# Refining an antibody Fv against an AraC/XylS-type helix-turn-helix protein

Target, an HTH araC/xylS-type domain-containing protein from Bacillales: MHYSGAKSLLNYIKNHHHEPLSLTEVAKQFHFSPSYLSSYFSTHNKEGFNEYLNRIRIEEASKLLIQGAASISQISAMVGYSDHSYFCKVFKKVQGMSPSQFKRKHTTVKRWKR

Starting Fv: VH: QVQLKQSDAELVKPGASVKISCKASGYDFTKVFLHWVKQKPEQGLDWIGYIYPKNGSTKYNEKFKDKVTLTADKSSSTASMHLNSLTSEDSAVYFCKRTLNGIYYWGQGTTLTVSS VL: DILMTQSHKFMSTSVGDRVSITCKASQDVDIELAWYQQKPGRSPKVLIYSADRRDTGVPDRFTGSGSGTDFTLTISNVQSEDLTDYFCQQDYYDPETFGVGTKLELK

Each chain is numbered sequentially, without an antibody numbering scheme. H: and L: mark the binder's heavy and light chains, and target residues have no prefix.

The heavy chain meets a target loop of small residues, G68 to S71, and the helix beyond it at Q74 and M78. On the light chain, CDR-L3 reaches I72, S73 and H84, while CDR-L1 and CDR-L2 face a basic helix bearing S100, Q101, K103 and R104.

All structures and outcomes here are computed predictions, untested by experiment.

## Variant 1: H:T99→W

H:T99, in CDR-H3, only grazes A69 and A70. For H:T99→W, predicted binding to the target is lower, and the starting design stays. No reliable bound structure emerges. The rigid indole ring may be too bulky to fit beside the target loop.

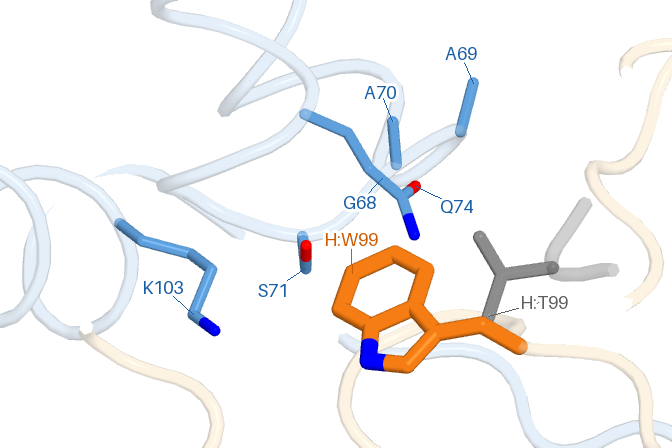
H:T99→W beside G68 to S71, with the old side chain in gray, the new one in orange and target residues in blue. Here and below, any dashes link polar atoms that lie close in one sampled model; some don't hold up in repeat predictions, and the text doesn't count them.

## Variant 2: H:N101→D

H:N101 makes a backbone-to-backbone hydrogen bond with G68. Given H:N101→D, the model expects diminished binding, so asparagine stays. The complex cannot be placed with confidence. Aspartate has the same backbone and nearly the same shape, which suggests that the cost lies in its charge or the missing amide donor.

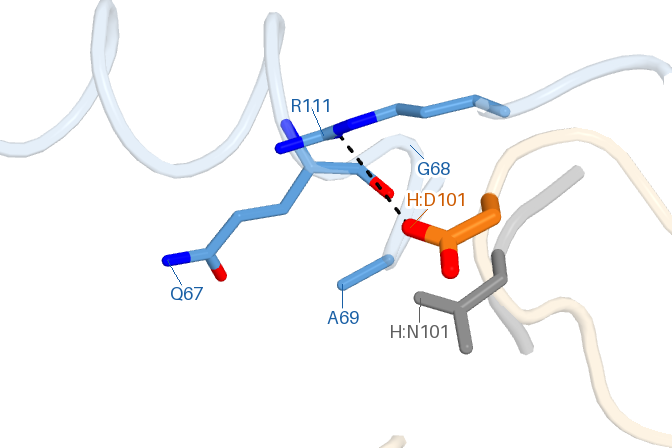
H:N101→D with Q67, G68, A69 and R111.

## Variant 3: L:Y92→N

L:Y92, in CDR-L3, rests against I72 and has a backbone hydrogen bond to H84. If L:Y92→N is made, binding is predicted to be better, and this becomes the best design so far.

Asparagine keeps the H84 bond and gives up the I72 packing, while H:L100 settles against G68. Removing the ring may let the Fv sit more comfortably on the site.

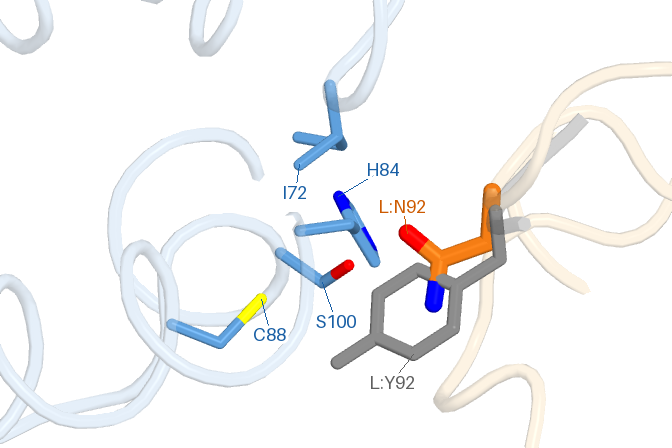
L:Y92→N with I72, H84, C88 and S100.

## Variant 4: L:D91→P

L:D91 lightly contacts S71 and S73. According to the structural model, L:D91→P decreases binding, and the change is dropped. Proline brushes only S71. Such faint contacts explain little, but proline's constrained backbone may distort CDR-L3.

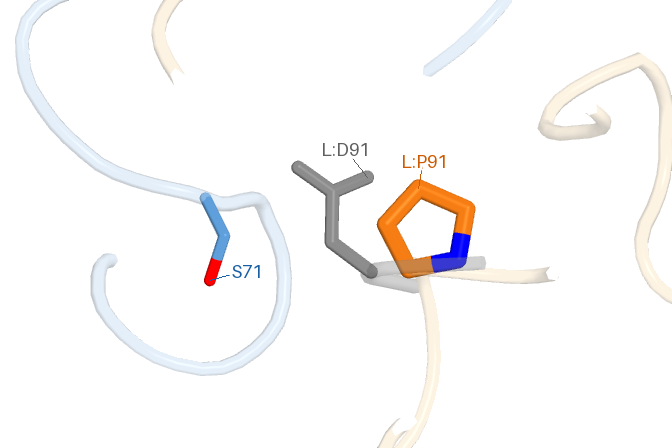
L:D91→P beside S71.

## Variant 5: L:I31→F

L:I31, in CDR-L1, lies against S100 and R104. For L:I31→F, predicted binding is higher, and the change joins L:Y92→N in the best design so far.

L:F31 packs against Q101 and R104 and has a backbone hydrogen bond to S100. Nearby, L:S50 gains a hydrogen bond to R104. A flat aromatic face suits the long arginine side chain and may hold it in place for its other partners.

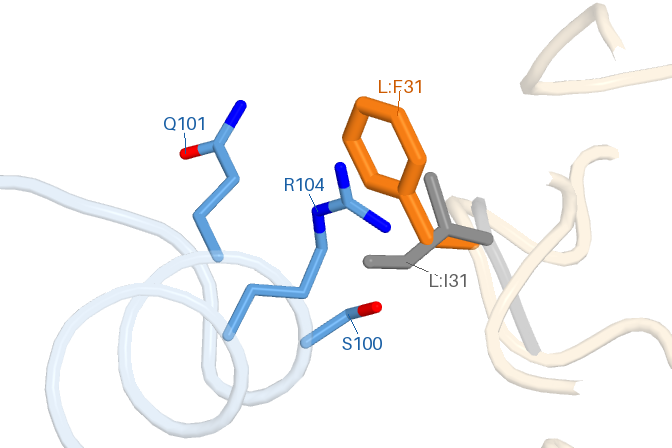
L:I31→F with S100, Q101 and R104.

## Variant 6: L:F31→D

L:F31 covers Q101 and R104 and bonds to S100. Given L:F31→D, the model expects greatly diminished binding, so phenylalanine stays.

Aspartate forms a salt bridge with R104, but the packing, the S100 bond and the newly gained L:S50 bond all disappear. R104 already has an acidic partner in L:D52, so another probably adds too little to replace the ring.

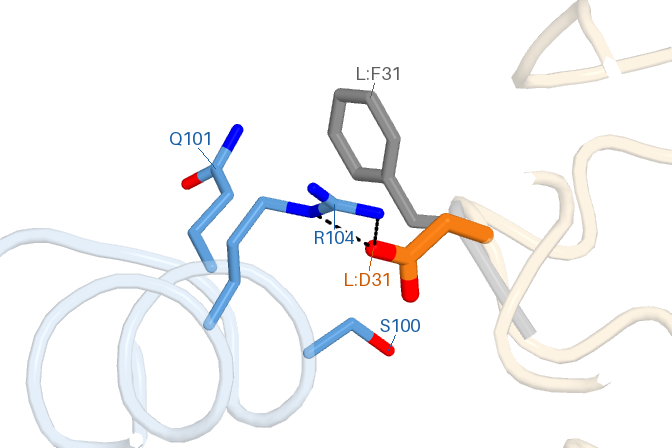
L:F31→D with S100, Q101 and R104.

## Variant 7: L:T56→A

L:T56, in CDR-L2, skims K110 and W112. If L:T56→A is made, predicted binding is comparable, and the change is not kept. Alanine has no persistent target contact, although L:R53 now leans on T108. Position L:56 appears too peripheral to matter much.

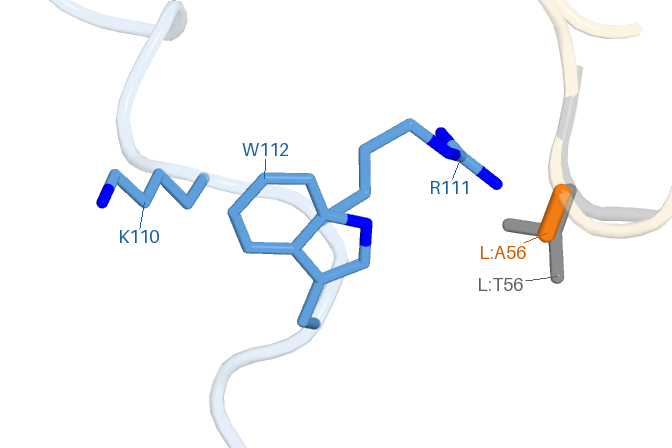
L:T56→A with K110, R111 and W112.

## Variant 8: L:F31→Y

L:F31 contacts S100, Q101 and R104 as before. According to the structural model, L:F31→Y leaves binding essentially unaffected, and phenylalanine is retained. Tyrosine reproduces the same contacts, suggesting that the ring does the work and the hydroxyl adds little.

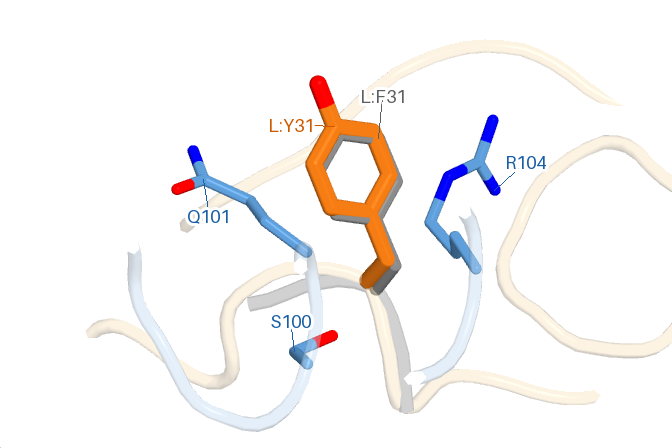
L:F31→Y with S100, Q101 and R104.

## Variant 9: H:Y105→F

H:Y105, in CDR-H3, makes no lasting contact with the target. For H:Y105→F, predicted binding is steady, and tyrosine stays. Phenylalanine does not engage the target either, so the deleted hydroxyl probably has no role at the interface.

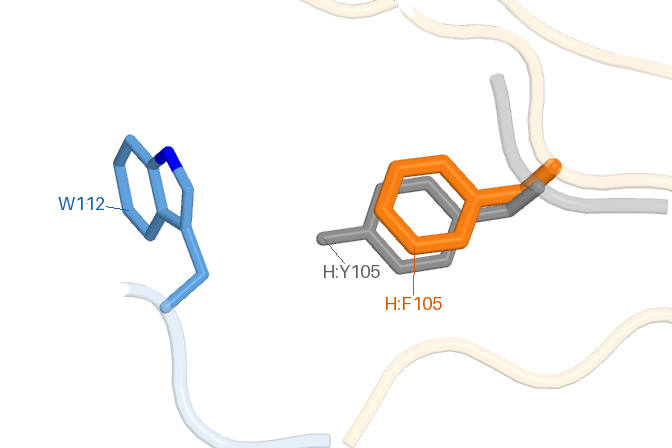
H:Y105→F with W112.

## Variant 10: L:E32→V

L:E32 packs against I72 and S100, hydrogen-bonds to S100 and forms a salt bridge with K103. Given L:E32→V, the model expects sharply diminished binding, and the change is rejected.

The bound arrangement is too uncertain to assign contacts. Valine is short and nonpolar, so it presumably deprives both K103 and S100 of a polar partner.

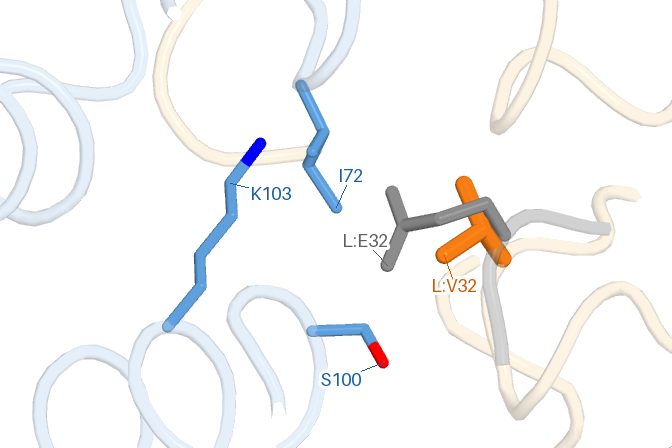
L:E32→V with I72, S100 and K103.

## Variant 11: H:L100→N

In the best design so far, H:L100 has only glancing contact with Q67, G68 and K113. If H:L100→N is made, binding is expected to be comparable, so leucine remains.

Asparagine hydrogen-bonds to the A69 backbone and packs against A69 and A70. These gains may merely repay the cost of stripping water from its amide.

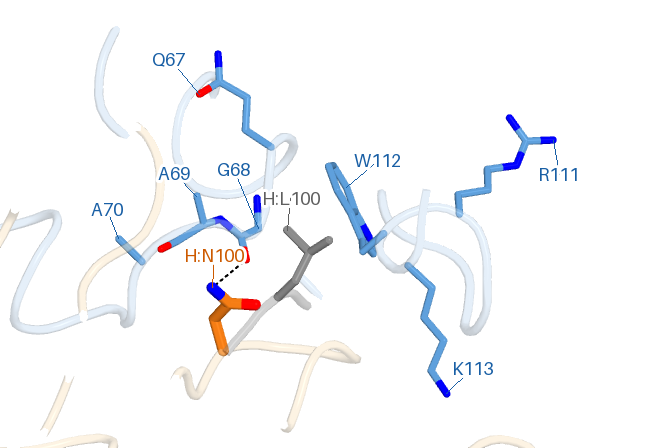
H:L100→N with Q67 to A70 and R111 to K113.

## Variant 12: L:Y93→G

L:Y93 rests on H84. According to the structural model, L:Y93→G decreases binding, and tyrosine is kept. Glycine hardly reaches H84. The lost ring packing is the likely cause, perhaps compounded by a more flexible CDR-L3.

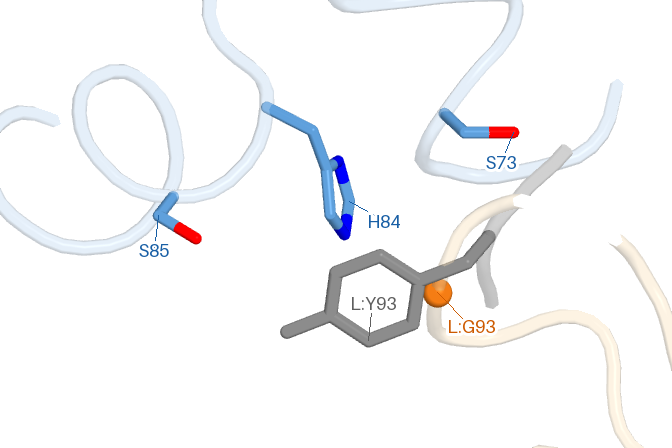
L:Y93→G with S73, H84 and S85.

## Variant 13: H:T99→M

H:T99 now sits in marginal contact with G68 and A69. For H:T99→M, predicted binding is higher, and the change enters the best design so far.

Methionine lies along G68, A69, A70 and S71. In addition, H:G102 gains a backbone-to-backbone hydrogen bond with G68, and L:D91 packs against S71. A slender, flexible side chain can probably follow this loop of small residues, where threonine falls short and tryptophan, tried on the starting design, seems too bulky.

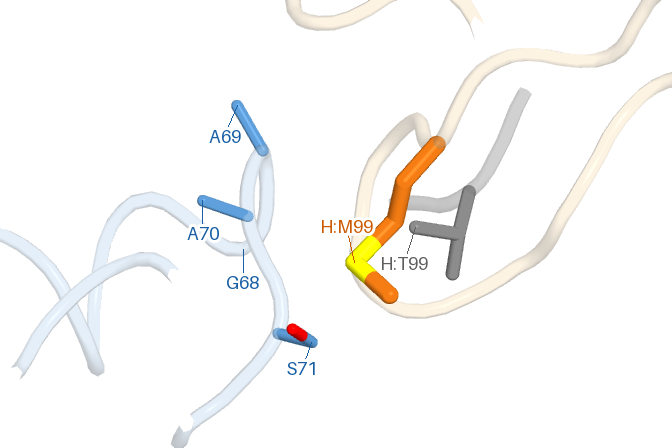
H:T99→M with G68, A69, A70 and S71.

## Variant 14: H:G102→D

H:G102 bonds to G68, backbone to backbone. Given H:G102→D, the model expects largely unaltered binding, so glycine stays.

Aspartate preserves that bond and adds packing and a salt bridge with K103. The benefit may be offset by desolvating the charge or by losing glycine's backbone freedom.

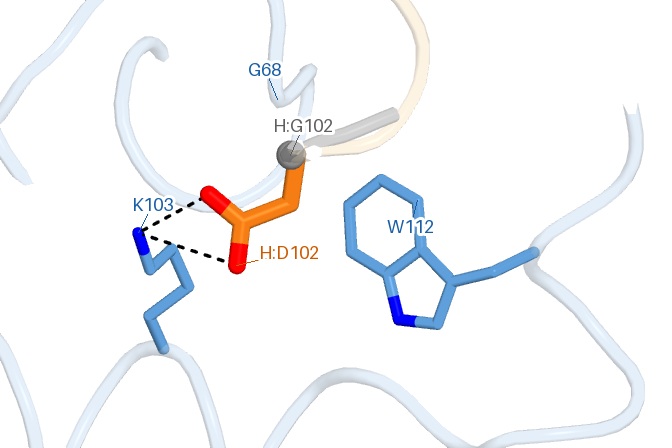
H:G102→D with G68, K103 and W112.

## Variant 15: H:V32→T

H:V32, in CDR-H1, just reaches A69. If H:V32→T is made, predicted binding is comparable, and valine is retained. Threonine makes the same slight contact, probably because its shape is so similar. Elsewhere, L:R53 loses a hydrogen bond to T107, which the local contacts do not explain.

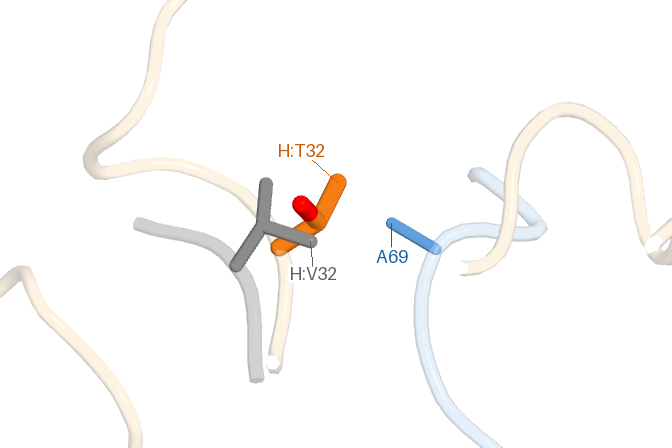
H:V32→T beside A69.

## The final design

The best design overall is variant 13, carrying L:Y92→N + L:I31→F + H:T99→M. Its predicted binding is far better than that of the starting Fv, and its interface is modelled with confidence.

Final Fv: VH: QVQLKQSDAELVKPGASVKISCKASGYDFTKVFLHWVKQKPEQGLDWIGYIYPKNGSTKYNEKFKDKVTLTADKSSSTASMHLNSLTSEDSAVYFCKRMLNGIYYWGQGTTLTVSS VL: DILMTQSHKFMSTSVGDRVSITCKASQDVDFELAWYQQKPGRSPKVLIYSADRRDTGVPDRFTGSGSGTDFTLTISNVQSEDLTDYFCQQDNYDPETFGVGTKLELK

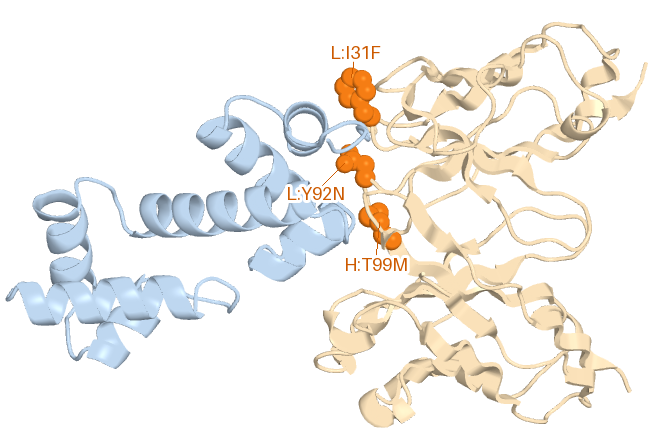
The final complex, with the target in pale blue, the binder in pale orange and the changed side chains as orange spheres.

## What this target wants from a binder

Along the G68 to S71 loop, the predictions favor a long, flexible, nonpolar side chain at H:99, with the backbones of H:N101 and H:G102 bonding to G68. Next to the loop, H:F33, H:H35 and H:Y50 engage Q74, although no variant tests them.

At the basic helix, they favor an aromatic ring at L:31, either phenylalanine or tyrosine, against Q101 and R104, and glutamate at L:32 to pair with S100 and K103. In CDR-L3, they favor keeping the L:Y93 ring on H84, while L:92 fares better as asparagine than as tyrosine.

The changes to avoid are tryptophan at H:99, aspartate at H:101, proline at L:91, glycine at L:93 and, most of all, aspartate at L:31 and valine at L:32. New polar contacts at H:100 and H:102 bring no clear predicted gain. Overall, the predictions favor preserving the existing salt bridge to K103 and improving the fit of the side chains on either side of the site.